Sequence Variants of a Nanobody against an Adhesin Domain-Containing Protein from Calidithermus

The target was an adhesin domain-containing protein from Calidithermus, and the sequence used may be one domain of it. The binder was a nanobody, a single antibody domain that meets its target mainly through three loops, CDR1, CDR2 and CDR3. Structures and rankings alike, whether up, down or level, were computed and not measured.

Target sequence: MSDRNLEVRLDPNLREPSLVGEAELRAKGTDYYLEARYKGPKGWRGGEWHLHERPVIVTLPGGMGLQVELTAGTLVASDLPYLRAEVKAGNLLAHNLGGIDAEVKAGNLEAELRLTGGQHRVQVKAGNATLRLLPGSDYEITGDVVMGHLESSGKHRMDKTRGMPGKRESFHLLEGQGKAKLELQVKMGSLNLLT

Starting nanobody sequence: QVQLVESGGGLVQAGGSLRLSCAASGRTLSRYIIGWFRQAPGKEREFVAAIDWEDGSTYYADSVKGRFTISRDNAKNTVYLQMNSLKPEDTAVYYCAARIGFMLSDNESLYIYWGQGTQVTVSS

The two are predicted to dock like this:
């Protein structure tokens, strides 16, 4: 619901989550669910623009997953074993994640992933996705760019399925045994893979 | 978190030089991109320059390319903006900002930590 910036990170020495800013954090099973709420004016106030409020900061104890829904703004997530997130309008910036199930509807995703098993999904509907696969990852990626461009750098073998030039591009990428499975799609925009 | 404190602003004559500093504290900056933005009175904030802390790569707005240089000092956890050949249109509050990531960008929405700003005034 909010156009707030959120930062989420892990501190394995904590017993309970720590929250700075206006948000609700609920525990359910082995996961936390975060809903950031807009509580103040945005945009112009008192003759000045208020575009860069301090982020809402959530620090999680170890061993916990997180689900986040952000209507607008930028979500920053660091050092989580797993992140499930939806960002409707804005950006998702992720550092050192063990797993991901994320959608950005309008905006950009940048994610640094260490994938060693499990099922993962990244979707950007209108915007760009850049993924960096960290050393030690073992994965199989299947994905496509429906309308836009795909770039890849690194020494990975990539199998592309040909479509109309400048239109849909599908691909398959395997590293190691393919223990982690990642589905990746950009509907309208660009996709960069860095390995 | 990351706390950013700018310094080095002031009054300078056109054609002169000034060096801004952005001291960072809190976390190690190894995964951060540090940028400079500026806002003149009555104008929108605009991108100036950015540096990737890890590999030192840089990116500049066209309006400052060739005149401004962004650099870092790992030991001091500080980013510098060297501003040469200053013009009256460079007059603005200069902000240091930080984002986590690995792609240089002029998109201010990606930067979630901001300093309080330092005033630079260039007299004609």
């Amino acid at each position: 619901m909010s156009d707030r910036n959120l930062e989420v990170r892990l501190d394995p020495n904590l017993r309970e989550p720590s929250l700075v800013g206006e948000a609700e954090l609920r525990a359910k099973g082995t996961d936390y669910y975060l809903e950031a709420r807009y509580k103040g004016p945005k945009g112009w106030r008192g003759g000045e623009w208020h575009l860069h409020e301090r982020p809402v900061i959530v620090t999680l104890p170890g061993g916990m997953g997180l689900q986040v829904e952000l209507t607008a703004g930028t979500l920053v997530a660091s050092d989580l074993p797993y992140l499930r997130a939806e960002v409707k309008a804005g950006n998702l910036l992720a550092h050192n994640l063990g797993g991901i199930d994320a959608e950005v509807k309008a905006g950009n995703l940048e994610a640094e992933l260490r994938l060693t098993g499990g099922q993962h999904r990244v979707q950007v509907k209108a915007g760009n996705a850049t993924l960096r696969l960290l050393p030690g990852s073992d994965y199989e990626i299947t994905g496509d760019v429906v309308m836009g461009h795909l770039e890849s750098s690194g020494k990975h073998r990539m199998d592309k399925t040909r479509g109309m030039p400048g239109k849909r591009e599908s691909f398959h990428l395997l590293e190691g045994q393919g223990k982690a499975k990642l589905e990746l799609q950009v509907k309208m925009g660009s996709l960069n893979l860095l390995t | 978190q990351v706390q950013l404190v700018e310094s080095g602003g002031g009054l300078v004559q056109a054609g002169g030089s000034l060096r801004l500093s952005c001291a960072a504290s809190g976390r190690t900056l190894s995964r951060y991109i540090i940028g400079w933005f500026r806002q003149a009175p009555g104008k929108e904030r605009e991108f100036v320059a950015a540096i990737d802390w890890e590999d030192g790569s840089t990116y500049y707005a066209d309006s400052v390319k060739g005149r401004f240089t962004i650099s870092r000092d790992n030991a001091k956890n500080t980013v510098y903006l060297q501003m040469n050949s200053l013009k009256p249109e460079d007059t603005a509050v200069y902000y240091c900002a930080a984002r986590i990531g690995f792609m240089l960008s002029d998109n201010e929405s990606l930067y979630i930590y901001w300093g309080q700003g330092t005033q630079v005034t260039v007299s004609s």

Residues of both chains are numbered sequentially, so nanobody positions do not follow an antibody scheme.

The site posed a mixed chemical problem. It lay largely on strands, where aliphatic target residues such as Val76 and Leu93 sat among acidic ones (Glu7, Asp79, Glu110, Glu112), basic ones (Arg9, Arg132) and polar ones (Thr74, Asn91). A binder therefore had to bury greasy surface while answering charges of both signs. The starting nanobody had no reliably modelled placement on the target, so early comparisons could rarely be explained by contacts. Each variant was compared with the incumbent, the best design up to that point.

1. The first variant combined two edits, Tyr32→Val in CDR1 and Asn107→Thr in CDR3. By the model, it was about as likely to bind as the incumbent, which was retained. The first edit removed an aromatic ring and the second exchanged an amide for a small hydroxyl side chain. Neither version was placed reliably, so the contacts could not show whether the edits were harmless or offset each other.

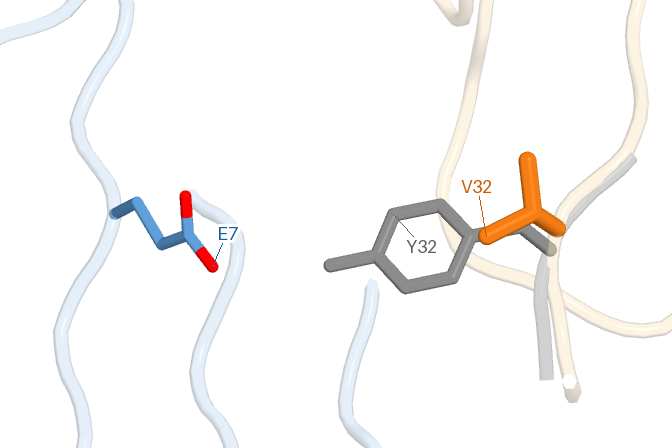
Close-up of Tyr32→Val, with the old side chain in gray, the new one in orange and target residue Glu7 in blue. Dashes in these pictures mark polar contacts in a single prediction; the text counts only contacts that most of the models share.

2. Gly101→Ala, in CDR3, was tested alone. The variant was inferior by the score, and Gly101 stayed. The edit added only a methyl group, but glycine allows backbone shapes that other residues resist, so lost loop flexibility is a possible cause. No dependable pose existed before or after to test this.

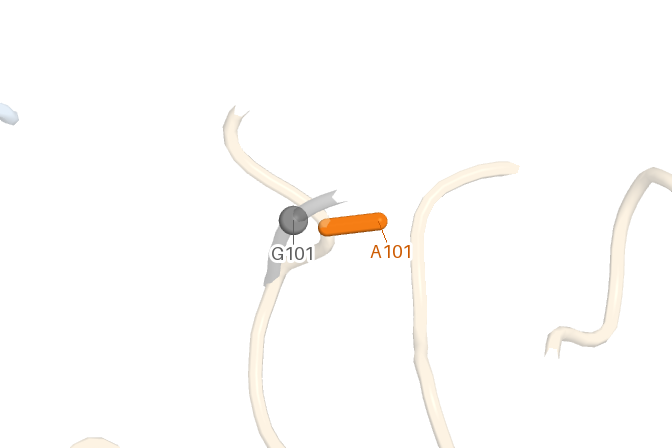
Close-up of Gly101→Ala, with the old binder laid onto the new pose and no target residue close enough to be drawn.

3. Ile100→Trp and Ser109→Phe placed two large aromatic side chains in CDR3. Predicted affinity fell, and the incumbent stood. Added bulk may have suited the loop poorly, but the model settled on no interface for either version, and the edits were not separated.

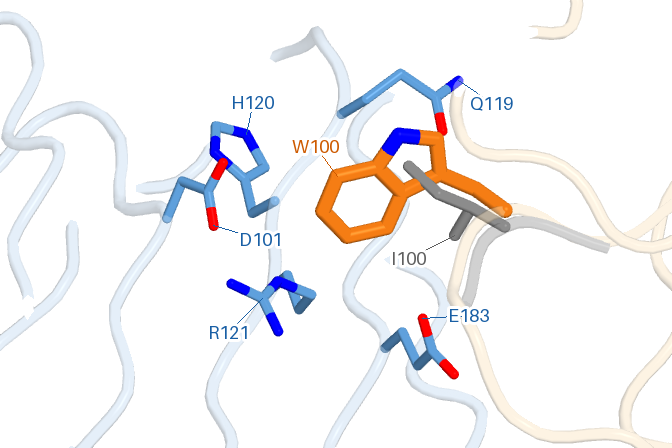
Close-up of Ile100→Trp, with the old binder laid onto the new pose and target residues Asp101, Gln119, His120, Arg121 and Glu183 drawn.

4. Arg31→Asn in CDR1 was paired with Phe102→Tyr in CDR3. This was a poorer predicted binder than the incumbent, and neither edit was kept. The first removed a positive charge; the second kept the aromatic ring but added a polar hydroxyl. Either change could have mattered, and without a trustworthy pose the loss could not be assigned.

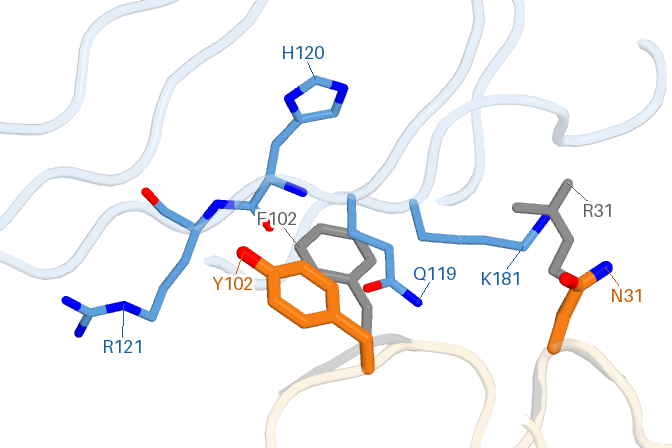
Close-up of Phe102→Tyr and Arg31→Asn, with the old binder laid onto the new pose and target residues Gln119, His120, Arg121 and Lys181 drawn.

5. Phe102→Arg changed the same CDR3 position alone. The variant was less likely to bind, by the model, and Phe102 was retained. A flexible, charged side chain had replaced a greasy aromatic one, which may account for the drop, although no well-defined contacts were available for either residue.

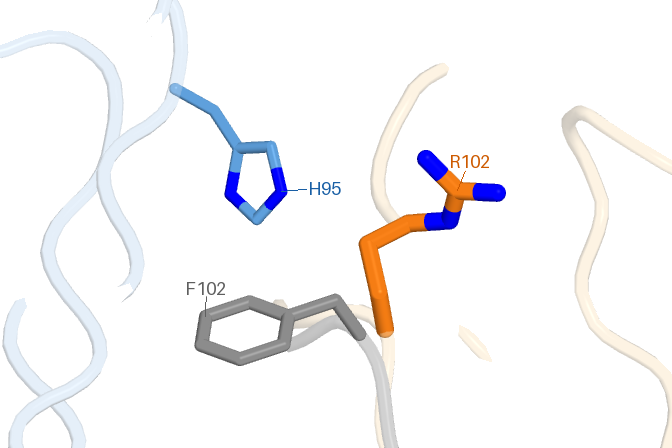
Close-up of Phe102→Arg, with the old binder laid onto the new pose and target residue His95 drawn.

6. Met103→Tyr, one position further along CDR3, left the predicted ranking essentially level, so the incumbent was unchanged. Both side chains are large and can cover nonpolar surface, which may be why the exchange was tolerated. The placement remained too uncertain to confirm it.

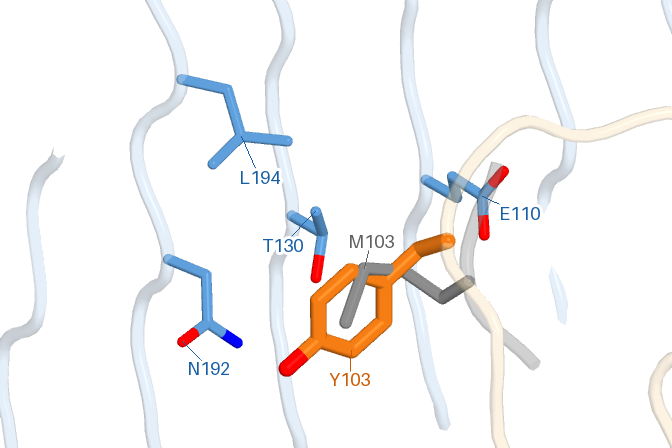
Close-up of Met103→Tyr, with target residues Glu110, Thr130, Asn192 and Leu194 drawn.

7. With Ile100→Leu in CDR3, the score barely distinguished the variant from the incumbent, and Ile100 was kept. The edit moved the branch of an aliphatic side chain without changing its greasy character. Ile100 had no reliable contacts, whereas Leu100 was modelled against target Val76 and His95. Those contacts suited a nonpolar side chain but brought no clear predicted gain.

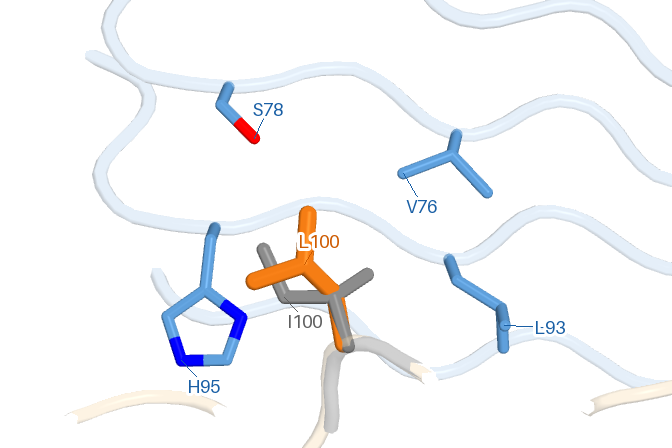
Close-up of Ile100→Leu, with target residues Val76, Ser78, Leu93 and His95 drawn.

8. Arg99→Lys, near the start of CDR3, was superior by the score and became the new incumbent. Arg99 had no dependable placement; Lys99 formed a salt bridge with target Glu110 and lay against target Leu93. A positive charge suits Glu110, but arginine carries one too, so charge alone does not explain the preference for lysine.

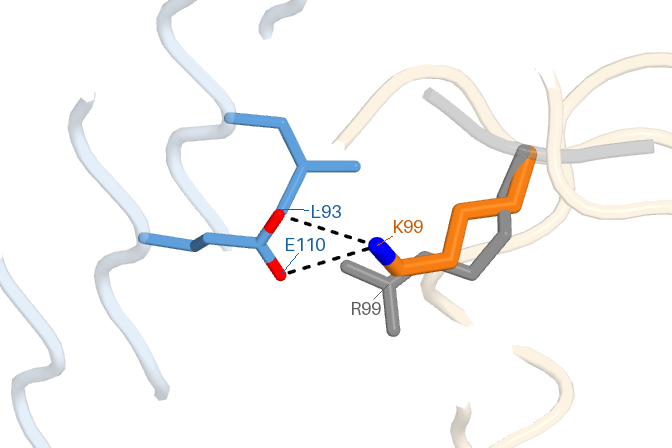
Close-up of Arg99→Lys, with target residues Leu93 and Glu110 drawn.

9. Ile100→Leu was then combined with Ile112→Val, both in CDR3, on the Lys99 background. The pair was an equally good predicted binder, no better, and was not carried forward. Ile100 had touched target Glu7 and Val76; Leu100 touched Val76 and His95. Residue 112 kept its contacts with target Asn5, Pro55, Thr74 and Val76, while binder Arg27 lost its contact with target Arg9. Such modest rearrangement fits a level result.

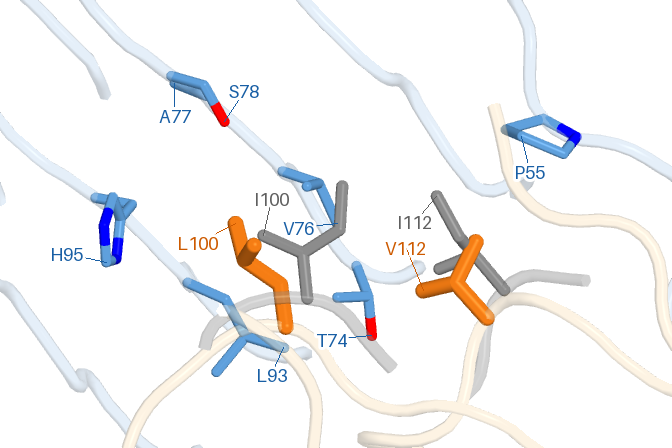
Close-up of Ile112→Val and Ile100→Leu, with target residues Pro55, Thr74, Val76, Ala77, Ser78, Leu93 and His95 drawn.

10. Ile112→Val was next made alone on the same incumbent. Predicted affinity fell, and Ile112 remained. The smaller valine kept contact with target Asn5, Thr74 and Val76 but lost Pro55, and binder Lys99 no longer lay against target Leu93. Reduced nonpolar coverage is a plausible reason.

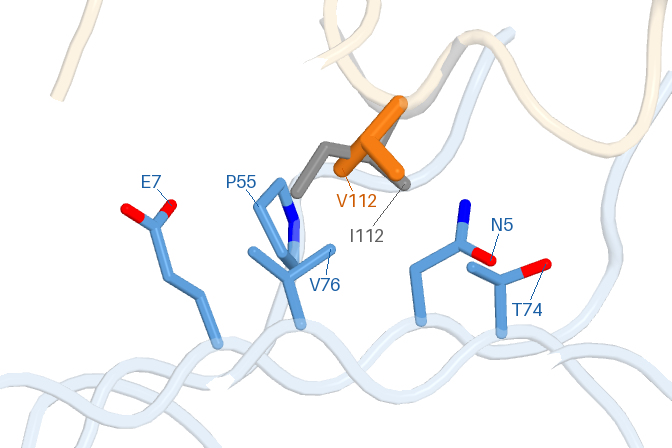
Close-up of Ile112→Val, with target residues Asn5, Glu7, Pro55, Thr74 and Val76 drawn.

11. Met103→His and Tyr113→Arg were introduced together in CDR3. The variant was far inferior by the score, and both edits were dropped. Met103 had made a hydrogen bond to target Glu110 through its backbone and had covered parts of Glu110 and Thr130. Tyr113 had hydrogen-bonded to target Glu7 and rested against Pro55. No reliable contact survived at either position. Both edits put a more polar side chain where nonpolar surface had been covered, but their separate costs remain unknown.

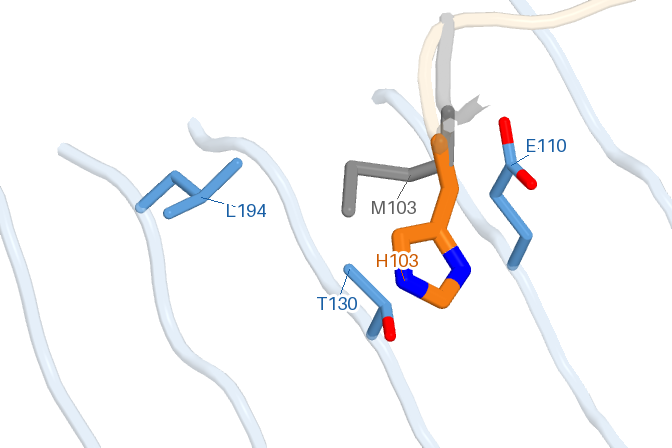
Close-up of Met103→His, with target residues Glu110, Thr130 and Leu194 drawn.

12. Ile100→Leu returned with Glu108→Arg, again in CDR3. This was a better predicted binder, and both edits entered the incumbent. Leu100 exchanged contact with target Glu7 for contact with His95 while keeping Val76. Residue 108 had no lasting target contact in either form, although its charge was reversed. The whole pose also shifted, so the contacts do not show which edit produced the gain.

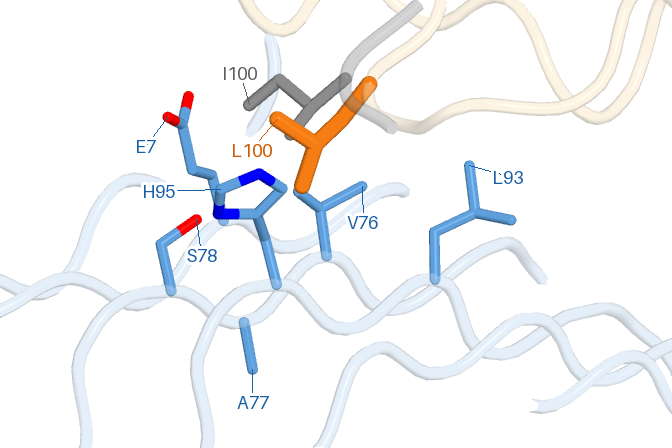
Close-up of Ile100→Leu, with target residues Glu7, Val76, Ala77, Ser78, Leu93 and His95 drawn.

13. Lys99→Leu was tried in CDR3. By the model, the variant was much less likely to bind, and Lys99 was kept. Lysine had paired with target Glu110 and covered Leu93; leucine had no dependable contact. Although leucine is nonpolar enough for Leu93, it cannot answer the charge of Glu110, the likeliest reason for the large drop.

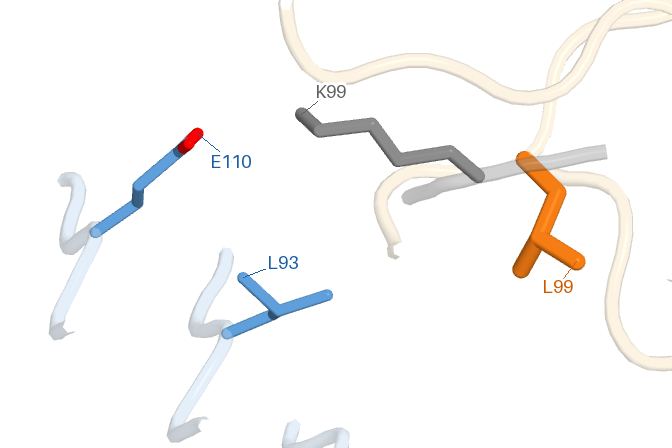
Close-up of Lys99→Leu, with target residues Leu93 and Glu110 drawn.

14. Asp55→Ser in CDR2 was combined with Ile112→Val in CDR3. The pair was superior by the score and was carried forward. Residue 55 had no steady target contact before or after, though the edit removed a negative charge. Val112 retained all the contacts of Ile112, with target Asn5, Pro55, Thr74 and Val76. Valine alone had ranked lower on an earlier background, so the gain may owe something to Asp55→Ser, to the altered background, or to both.

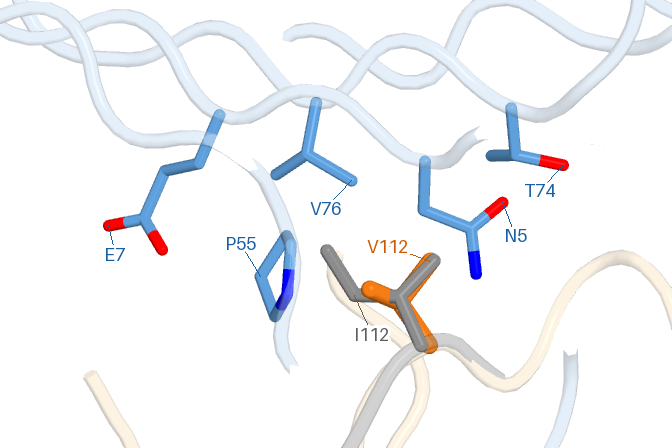
Close-up of Ile112→Val, with target residues Asn5, Glu7, Pro55, Thr74 and Val76 drawn.

15. Asp52→Asn changed another acidic CDR2 residue. Predicted affinity rose, and Asn52 joined the incumbent. Neither side chain held a stable target contact, but nearby binder Glu54 gained a salt bridge with target Arg132. Removing the negative charge at position 52 may have favored this arrangement indirectly.

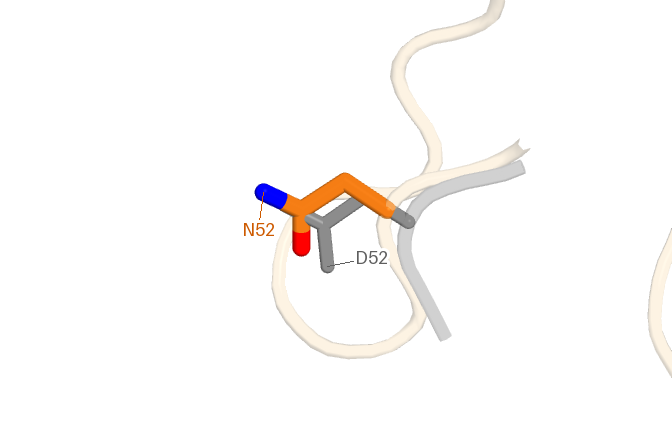
Close-up of Asp52→Asn, with no target residue close enough to be drawn.

16. Gly101→Ser and Ser109→Ile were made together in CDR3. The result was a far poorer predicted binder, and the incumbent was unchanged. Gly101 had only grazed target Glu110, whereas Ser109 had hydrogen-bonded to target Thr74 through its backbone and also to Asn91. Neither new residue had a reliable placement. Isoleucine's side chain cannot hydrogen-bond, which may have contributed, but the pair does not separate this from the change at Gly101.

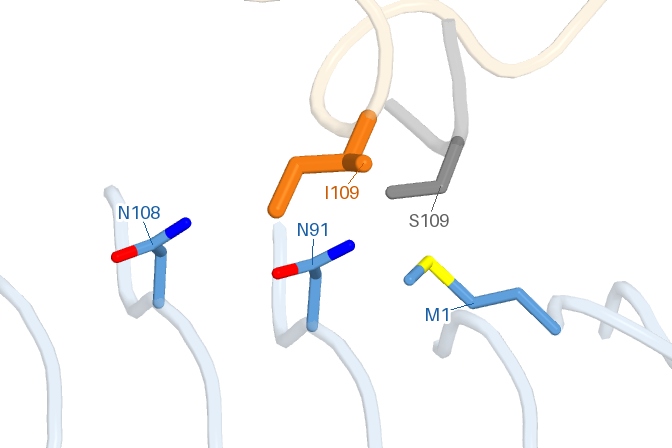
Close-up of Ser109→Ile, with target residues Met1, Asn91 and Asn108 drawn.

17. Asn107→Tyr placed a large aromatic residue in CDR3. The variant was inferior by the score, and Asn107 stayed. Asparagine had made only slight contact with target Asn108; tyrosine made equally slight contact with Asn91. The added bulk therefore found no substantial partner, which may be why it did not help.

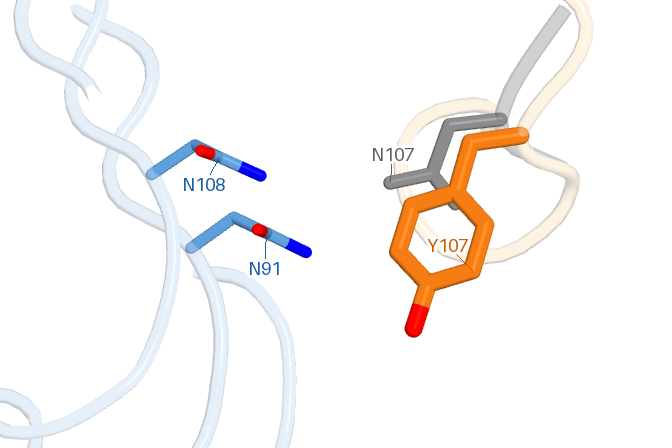
Close-up of Asn107→Tyr, with target residues Asn91 and Asn108 drawn.

18. Arg31→Thr in CDR1 was joined by Leu100→Ile in CDR3. Predicted affinity fell sharply, and both edits were rejected. Arg31 had formed a salt bridge with target Asp79 and covered His95; Thr31 kept only the His95 contact. Ile100 still met target Val76, Leu93 and His95 but lost Ala94. The missing charge pair is a plausible main cause, although the edits were not tested apart.

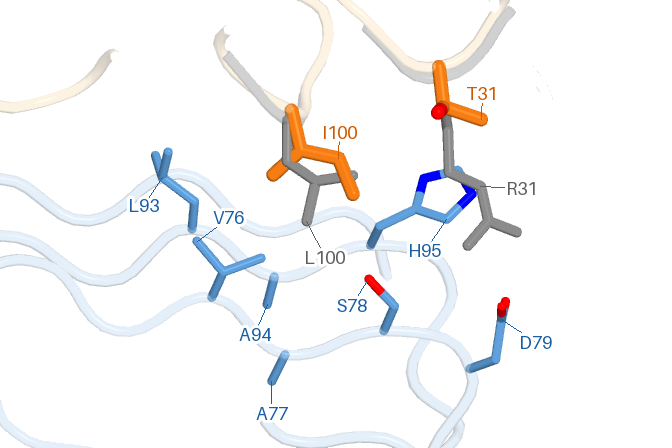
Close-up of Leu100→Ile and Arg31→Thr, with target residues Val76, Ala77, Ser78, Asp79, Leu93, Ala94 and His95 drawn.

The overall best design was therefore the one reached with Asp52→Asn. It combined Asp52→Asn, Asp55→Ser, Arg99→Lys, Ile100→Leu, Glu108→Arg and Ile112→Val. It ranked far above the starting nanobody, and its modelled interface was confident.

Final nanobody sequence: QVQLVESGGGLVQAGGSLRLSCAASGRTLSRYIIGWFRQAPGKEREFVAAINWESGSTYYADSVKGRFTISRDNAKNTVYLQMNSLKPEDTAVYYCAAKLGFMLSDNRSLYVYWGQGTQVTVSS

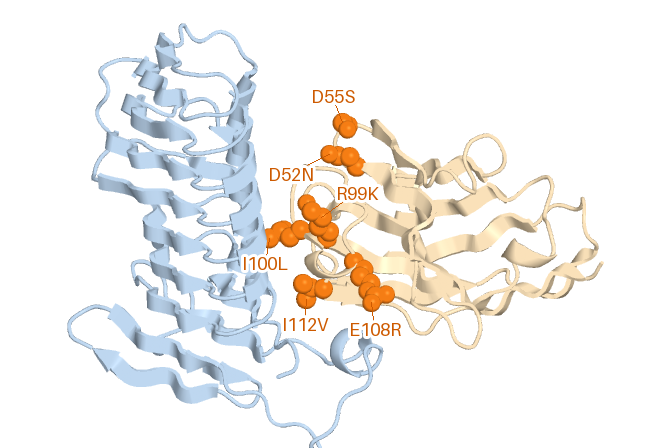
The whole final complex, with the target in pale blue, the binder in pale orange and the side chains that differ from the start as orange spheres.

Taken together, the predictions favor a binder whose CDR3 supplies most of the interface and whose charges are matched to the target's. Position 99 needs a positive side chain beside target Glu110; lysine ranked above arginine, and leucine far below lysine. Position 31 appears to favor arginine, which pairs with Asp79, although both replacements were tested alongside other edits. Binder Glu54 answers target Arg132, and framework Arg45 answers Glu48.

Nonpolar side chains suit positions 100, 102, 103 and 112. Leucine at 100 lies against Val76, Leu93, Ala94 and His95, but its advantage over isoleucine was never isolated. Phenylalanine at 102 covers a broad patch including Ala111 and Leu194, and arginine there ranked lower. At 103, methionine meets Glu110 and Thr130; tyrosine was tolerated only on the unplaced starting design. Valine at 112 fits the final background, though not every earlier one. Tyr113 and Ser109 supply hydrogen bonds, to Glu7 and to Thr74 and Asn91 respectively.

The predictions advise against losing the charge at 99, adding a side chain at Gly101, or placing tyrosine at 107. They also caution, less firmly, against bulky nonpolar residues at 109. Neutral residues at 52 and 55 look favorable, but their benefit appears indirect, and at 55 it was never separated from the edit at 112.